Reading swaps in a minibinder against a DUF4326 protein

The starting design is an 80-residue helical minibinder, modelled with its second and fourth helices resting against its target, a DUF4326 domain-containing protein from Alphaproteobacteria. Nothing here is tested at the bench: every structure and outcome comes from computation.

Target sequence: MGEPIRMQRKRTPGWKMPPNTVSVTRPGKWGNPLRVGMWKDFTAADAVRQYQAWLDRDPAVRSYENCFGKPPSCEEIRAELGGKNLACWCALDQPCHADVLLELANRPSAPEPQHNGERR

Starting binder sequence: NELVERIIELVEQGTPEGTNKMAAILQEQFNTKLTIKEIIDVAKEIIERIKKLPDMSKQEKEFEINILLNLVKEAIKRKQ

Structure prediction before any mutation:
């Protein structure tokens, strides 16, 4: 029960943000600036993939920095979101940028092995 | 204008790839080839063309125009 989880915010009466939980919704700092429908047929999965590319500073999406600003650094993500649940409006069975943030915020601090290709 | 036509073709794709190629091309042209007056003239023509595109939503048009305007703003700032 100590592992941080992704949570769905609800609009229903009586729902309350649990303790030790950060909202990662727009318009806040941790919202995904890439929205479903921003391009024709642009899905939630597309929005997450493009969010990941922005965070990685992928040259193919460098223009996003001109629109959305610099992505948060890995240091910022760990410092502000580490050990905390992340809440978003997305249903838990749908792709969400909260999963990207959750992984990055709670990644072990030790250097990755050079021969481990998972993180190329 | 050949640049304008190329940009409109990319915008018409309606994809992240088209938008990002547009941005890369315009960034290069604005920073290395065009004067401030030419940048403004090209941007105005592109905006007028985007507004007339029949198969794009208002939200999609506004997003593409916003990217263009940010590129113009940065290019003018760099040249001043």
């Amino acid at each position: 029960m100590g592992e941080p989880i992704r949570m769905q915010r609800k609009r229903t009466p009586g729902w309350k943000m649990p303790p030790n939980t950060v909202s990662v919704t727009r318009p806040g700092k941790w919202g995904n600036p890439l929205r479903v429908g921003m391009w024709k047929d642009f899905t939630a999965a597309d929005a997450v993939r493009q969010y990941q590319a922005w965070l990685d500073r992928d040259p193919a999406v460098r223009s996003y920095e001109n629109c959305f600003g610099k992505p948060p650094s890995c240091e910022e993500i760990r410092a502000e979101l580490g050990g905390k649940n992340l809440a978003c409006w997305c249903a838990l069975d749908q792709p969400c940028h909260a999963d990207v943030l959750l992984e990055l915020a709670n990644r072990p601090s030790a250097p990755e092995p050079q021969h481990n290709g998972e993180r190329r | 204008n050949e640049l304008v036509e190329r940009i409109i073709e990319l915008v018409e794709q309606g994809t992240p790839e088209g938008t990002n190629k547009m941005a890369a091309i315009l960034q290069e042209q604005f920073n290395t080839k065009l004067t401030i007056k030419e940048i403004i003239d090209v941007a105005k023509e592109i905006i007028e063309r985007i507004k007339k595109l029949p198969d794009m939503s208002k939200q999609e048009k506004e997003f593409e125009i916003n990217i263009l305007l940010n590129l113009v703003k940065e290019a003018i700032k760099r040249k001043q």

The site combines a target loop carrying M38, W39 and K40 with a stretch running from A60 to F68. The binder's T15, P16 and T19 gather around target W39, and its N20 meets target A60, V61 and S63. From the fourth helix, binder E60 and F63 reach the same loop, while I67 and N70 touch target C67 and N66. Each mutant is made from the baseline, the best design so far, and compared with it.

Q: What happens with P to G at position 16, in the second helix, and E to L at position 64, in the fourth?

A: The mutant comes out far behind in the prediction. Binder P16 nestles against target W39, F42 and Q50, whereas E64 only grazes W39, and the mutant has no reliable placement on the target. Glycine gives up the proline ring and loosens the backbone, a plausible cause, though the two swaps cannot be separated.

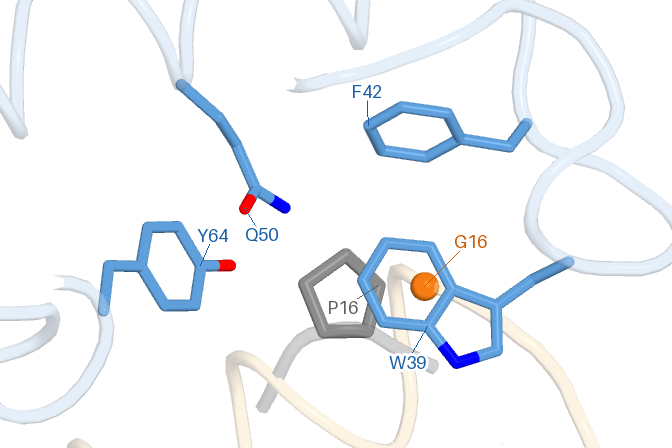
P to G at binder position 16, with the old side chain in gray, the new in orange, and target W39, F42, Q50 and Y64 in blue. Only one of the repeated predictions is pictured each time, with dashes for its possible hydrogen bonds; only those that persist from model to model count as bonds in the text.

Q: How does the fourth helix take E to Y at position 60 with N to I at position 66?

A: The pair is computed to be strongly unfavorable. Binder E60 lies against target W39 and K40 and hydrogen bonds to the K40 backbone, but tyrosine holds no lasting contact. The new isoleucine leans on target S63 and C67, where asparagine only brushed C67. The binder also sits differently, so the added packing belongs to another arrangement.

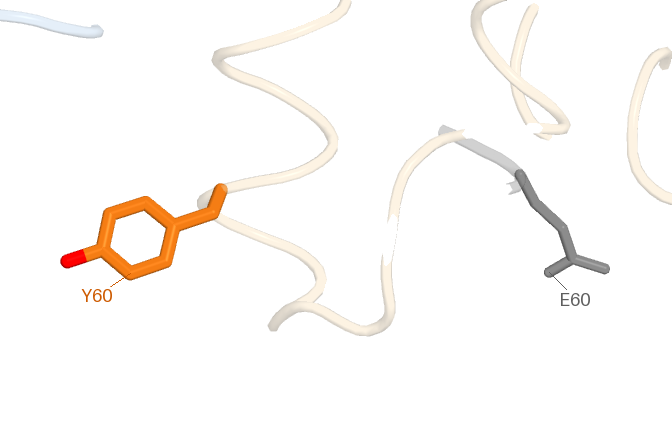
E to Y at binder position 60, with the old binder laid onto the new pose and no target residue near enough to draw.

Q: What about E to D at position 60 alone?

A: The prediction puts it far behind. Aspartate forms a salt bridge with target R35 and touches M38, giving up the contacts with W39 and K40. Binder G14 gains a backbone hydrogen bond to target K40, and binder F63 reaches target C67, but these do not compensate. Since the charge is unchanged, the shorter reach is the likely problem.

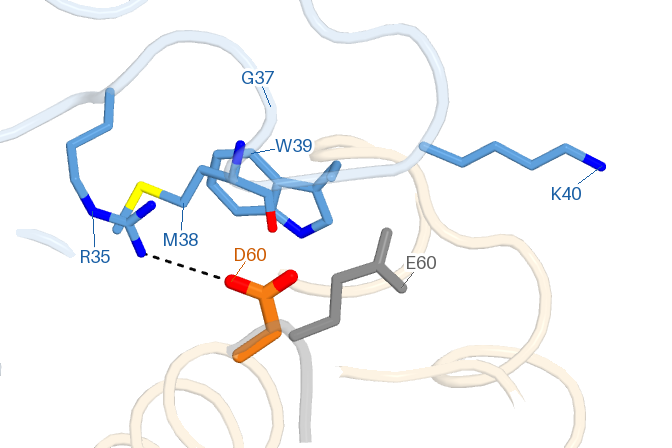
E to D at binder position 60, beside target R35, M38, W39 and K40.

Q: In the second helix, what follows from T to L at position 19 and N to F at position 20?

A: Together they are computed to be highly unfavorable. Binder T19 packs against and hydrogen bonds to target W39, while N20 rests on target A60 and V61 and hydrogen bonds to S63. The mutant finds no dependable pose. Both replacements are larger and lack hydrogen-bonding side chains, so either could be responsible.

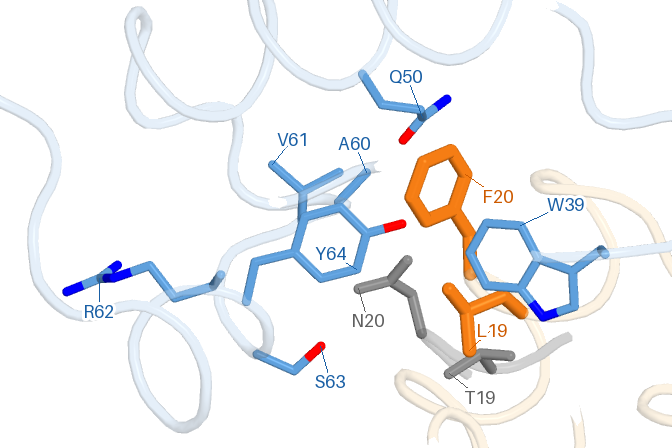
T to L at binder position 19 and N to F at position 20, near target W39, A60, V61 and S63.

Q: And P to M at position 16 with F to W at position 63, in the fourth helix?

A: This mutant falls far behind in the prediction. Binder F63 fits against target M38, W39 and F68, so both swaps alter neighbors of W39, and the model can no longer place the binder with confidence. A flexible methionine or a wider ring may spoil the fit, even though both are hydrophobic.

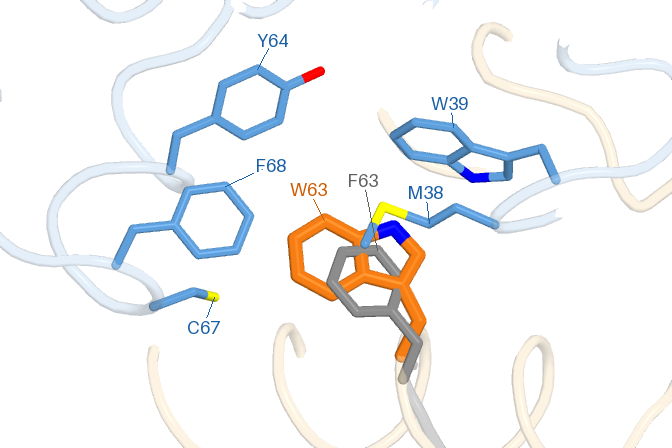
F to W at binder position 63, among target M38, W39, Y64, C67 and F68.

Q: What does N to H at position 20 do?

A: It is computed to be very unfavorable. The asparagine's contacts with target A60, V61 and S63 give way to an uncertain pose. Histidine can also hydrogen bond, which suggests that size and geometry matter here as well as polarity.

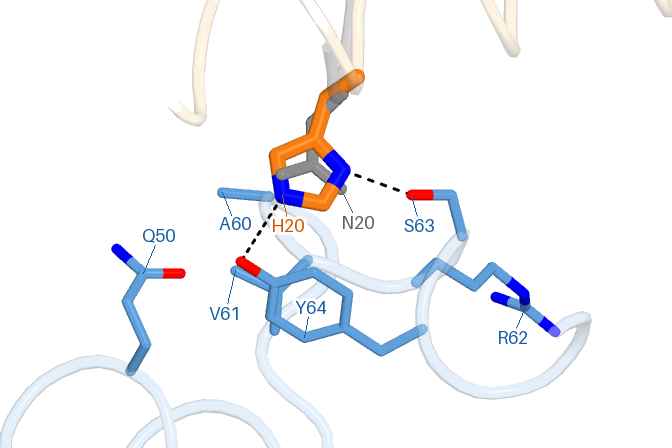
N to H at binder position 20, facing target A60, V61, S63 and Y64.

Q: How does E to Q at position 64 fare?

A: It comes out ahead in the prediction and becomes the baseline. Both side chains only skim target W39. Elsewhere, binder Q59 gains a hydrogen bond to the backbone of target G37, and binder E60 stops packing on target K40. Removing a charge at the edge of the interface may help, but the residue's own contacts do not explain the gain.

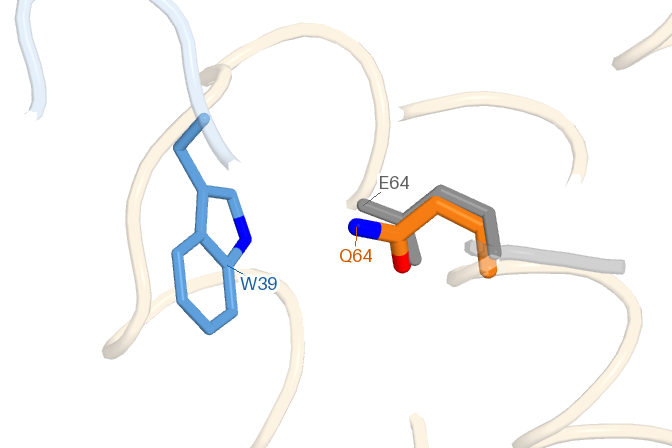
E to Q at binder position 64, next to target W39.

Q: What if the charge is reversed, with E to R at position 60?

A: The prediction is about level, and the baseline stays. Arginine lies along target M38, W39 and K40, without glutamate's hydrogen bond to the K40 backbone. Binder G14 picks up a backbone bond to that lysine, while binder Q59 loses its bond to target G37. A negative charge is apparently not essential, perhaps because a long side chain can still cover W39.

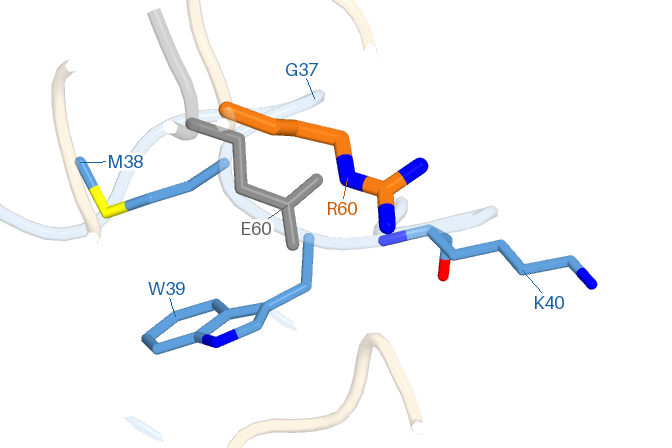
E to R at binder position 60, alongside target G37, M38, W39 and K40.

Q: What comes of G to A at position 14, in the loop before the second helix, with E to K at position 60?

A: This pair comes out behind in the prediction. Alanine makes a backbone hydrogen bond to target K40, which glycine hardly touched, but the new lysine trades the hold on W39 and K40 for contact with M38. Binder N20, Q59 and N70 also lose contacts with target A60, G37 and N66, respectively. Leaving W39 may be costly, though neither swap is isolated.

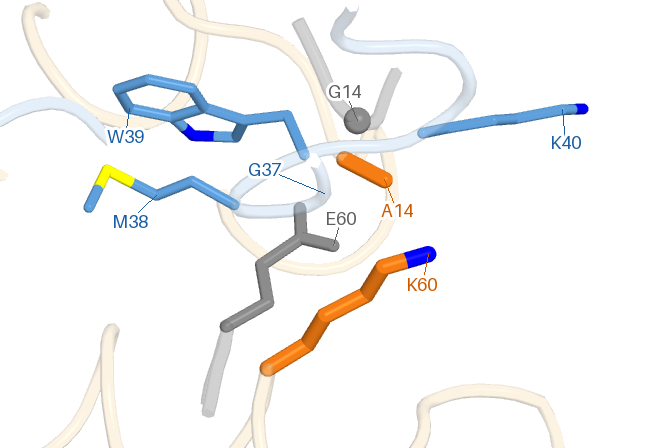
G to A at binder position 14 and E to K at position 60, around target G37, M38, W39 and K40.

Q: What is the effect of P to L at position 16 and Q to F at position 59, in the fourth helix?

A: The computed effect is strongly unfavorable. In the baseline, binder Q59 hydrogen bonds to target R35 and the G37 backbone, which a phenylalanine side chain cannot do. The proline ring against target W39, F42 and Q50 goes too, and no trustworthy pose emerges to show which loss matters more.

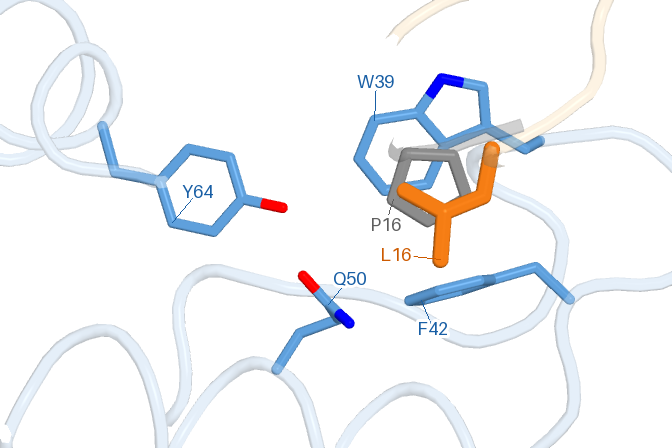
P to L at binder position 16, near target W39, F42, Q50 and Y64.

Q: Further along the fourth helix, what about N to Y at position 70?

A: The swap is computed to be unfavorable. Tyrosine still touches target N66 but lacks the asparagine's hydrogen bond to its backbone. The small amide seems the better match for this polar spot.

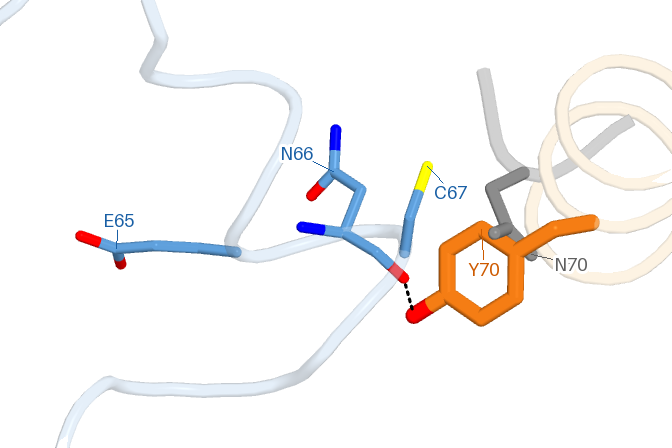
N to Y at binder position 70, by target E65, N66 and C67.

Q: How does N to H at position 20 fare now that the binder carries Q64?

A: It lands far behind in the prediction. Here asparagine and histidine both hydrogen bond to target S63 and Y64, but the packing shifts from A60 and V61 to V61 and Y64. Keeping the hydrogen bonds is not enough, possibly because the ring fits less well.

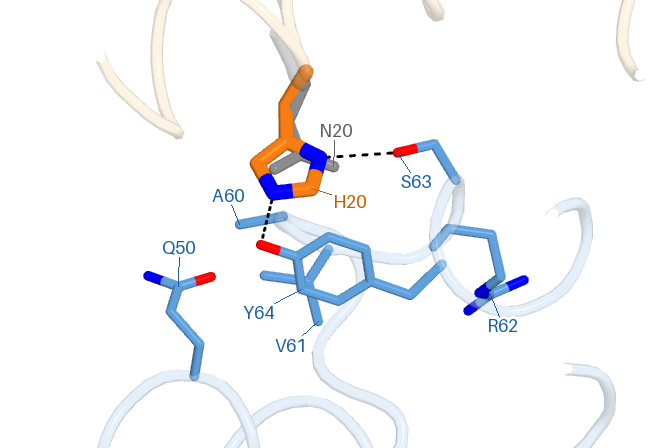
N to H at binder position 20, with target A60, V61, S63 and Y64.

Q: What does the binder's loop make of G to R at position 14?

A: The swap is computed to be favorable and joins the baseline. Where glycine only brushed target W39 and K40, arginine packs against K40 and forms a backbone-to-backbone hydrogen bond with it. This brings positive charges close together, but the packing and bonding seem to outweigh any repulsion.

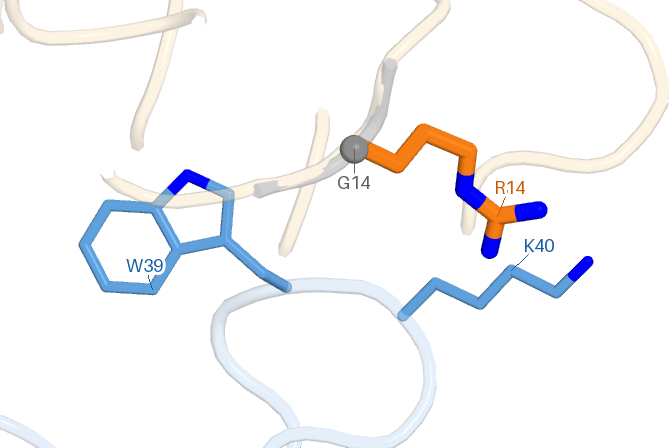
G to R at binder position 14, beside target W39 and K40.

Q: What happens with P to L at position 16 on its own?

A: The mutant comes out far behind in the prediction. Leucine keeps target W39 and Q50 but misses F42, and binder N20 slips off target V61. This isolates position 16, and suggests that proline's compact ring and rigid backbone provide a fit that other side chains do not.

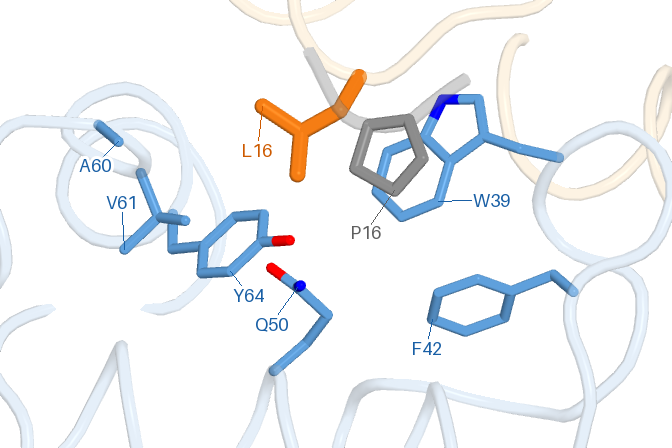
P to L at binder position 16, among target W39, F42, Q50 and V61.

Q: With R14 in the binder, how does N to H at position 20 turn out?

A: It is computed to be strongly unfavorable. Histidine keeps the contacts with target A60, V61 and S63, and adds packing and a hydrogen bond with Y64. The contacts do not account for the result, a reminder that touching more of the target need not mean a better design.

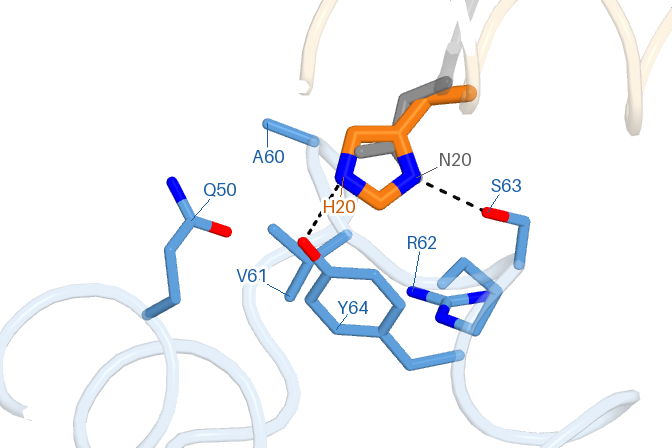
N to H at binder position 20, against target A60, V61, S63 and Y64.

Q: What about E to M at position 60 together with N to D at position 70?

A: The prediction leaves this mutant far behind. Methionine retains target W39 and adds M38. Aspartate packs on and hydrogen bonds to target N66, which the asparagine only grazes in this baseline. Binder F63 and E74 also gain contacts, with target Y64 and N66 respectively, but binder R14 loses its whole hold on target K40. That loss may be the cost, though it cannot be pinned on either swap.

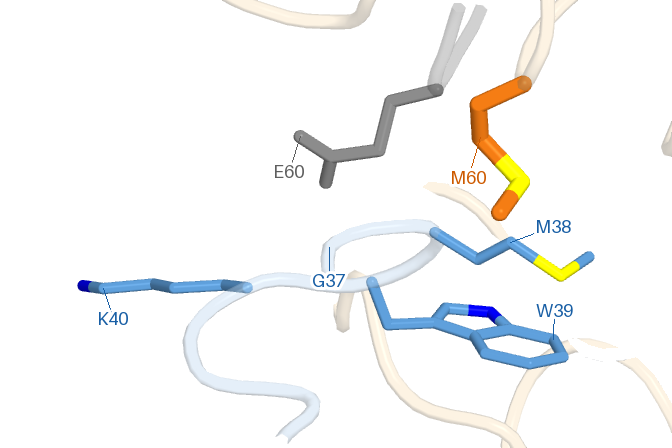
E to M at binder position 60, near target G37, M38, W39 and K40.

Q: How does T to D at position 19 fare?

A: The computed outcome is highly unfavorable. Threonine offers target W39 both a hydrogen bond and a small nonpolar surface, and with aspartate the binder has no convincing pose. Placing a charge against the tryptophan while removing a methyl group is probably costly.

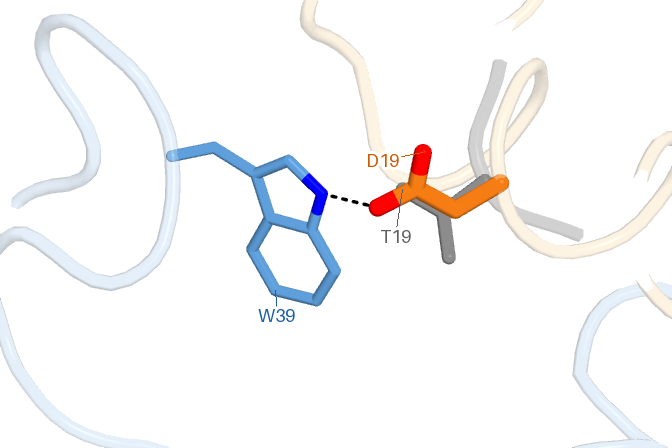
T to D at binder position 19, next to target W39.

Q: What about a smaller side chain, N to S at position 20?

A: It comes out behind in the prediction. Serine hydrogen bonds to the backbone of target A60, but loses the packing on A60 and V61 and the bond to S63. It appears too short for this spot, just as histidine appears too bulky.

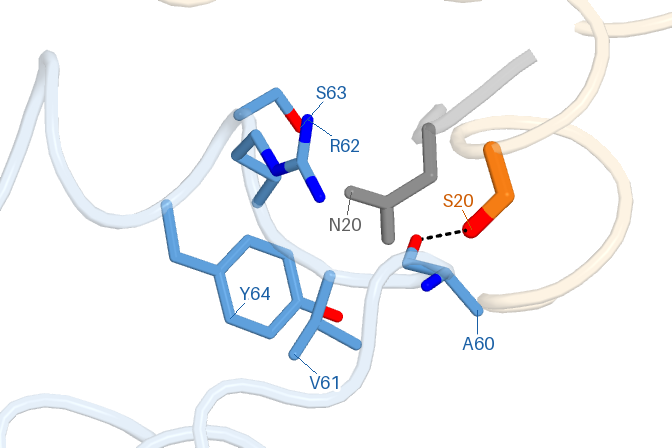
N to S at binder position 20, facing target A60, V61 and S63.

Q: What follows from L to S at position 34, in a binder loop, and I to L at position 67, in the fourth helix?

A: The pair comes out ahead in the prediction, and both swaps are kept. Position 34 makes no sustained target contact either way, and the new leucine rests on target C67 as isoleucine did. Binder Q27 gains a hydrogen bond to target N66, binder L71 packs on that same residue, and binder E60 bonds to the target K40 backbone. The helices may settle better, but neither swap can be credited alone.

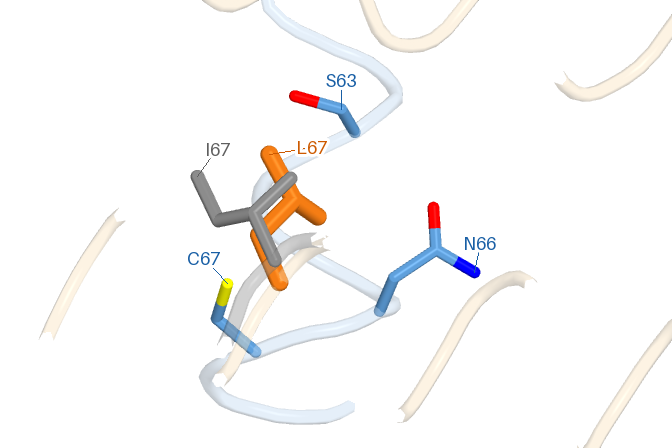
I to L at binder position 67, by target S63, N66 and C67.

That mutant is the best design overall. It comes out far ahead of the start in the prediction, with a confidently modelled interface, and carries G to R at position 14, L to S at position 34, E to Q at position 64 and I to L at position 67.

Final binder sequence: NELVERIIELVEQRTPEGTNKMAAILQEQFNTKSTIKEIIDVAKEIIERIKKLPDMSKQEKEFQINLLLNLVKEAIKRKQ

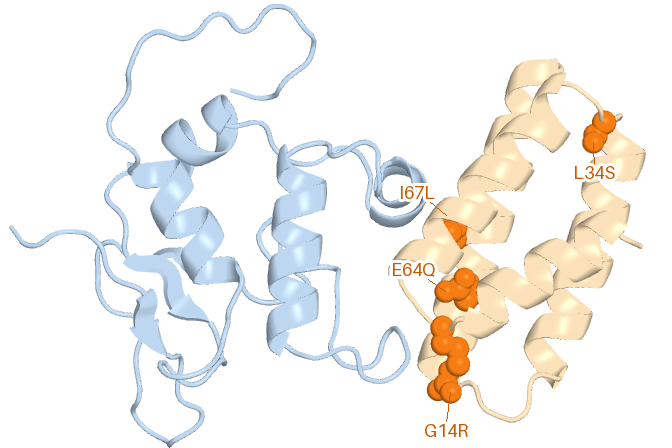
The final complex, with the target in pale blue, the binder in pale orange, and side chains that differ from the start as orange spheres.

The predictions favor a binder that closely surrounds target W39, using the backbone of T15, a rigid proline at position 16 and a small, uncharged threonine at position 19. Binder F63 completes that patch, although it is never varied alone. Near target K40, they favor arginine at binder position 14 and a long side chain that reaches W39 at position 60, with glutamate and arginine about equal. Neutral glutamine is preferred to glutamate at position 64.

Along the target's A60 to F68 stretch, the predictions favor asparagine at binder position 20, and asparagine over tyrosine at position 70. Leucine at position 67 covers target C67, with binder Q27 and L71 meeting target N66. The swaps to avoid are those that replace P16, put a charge at position 19, enlarge or shrink N20, or shorten E60, even when they bring new contacts.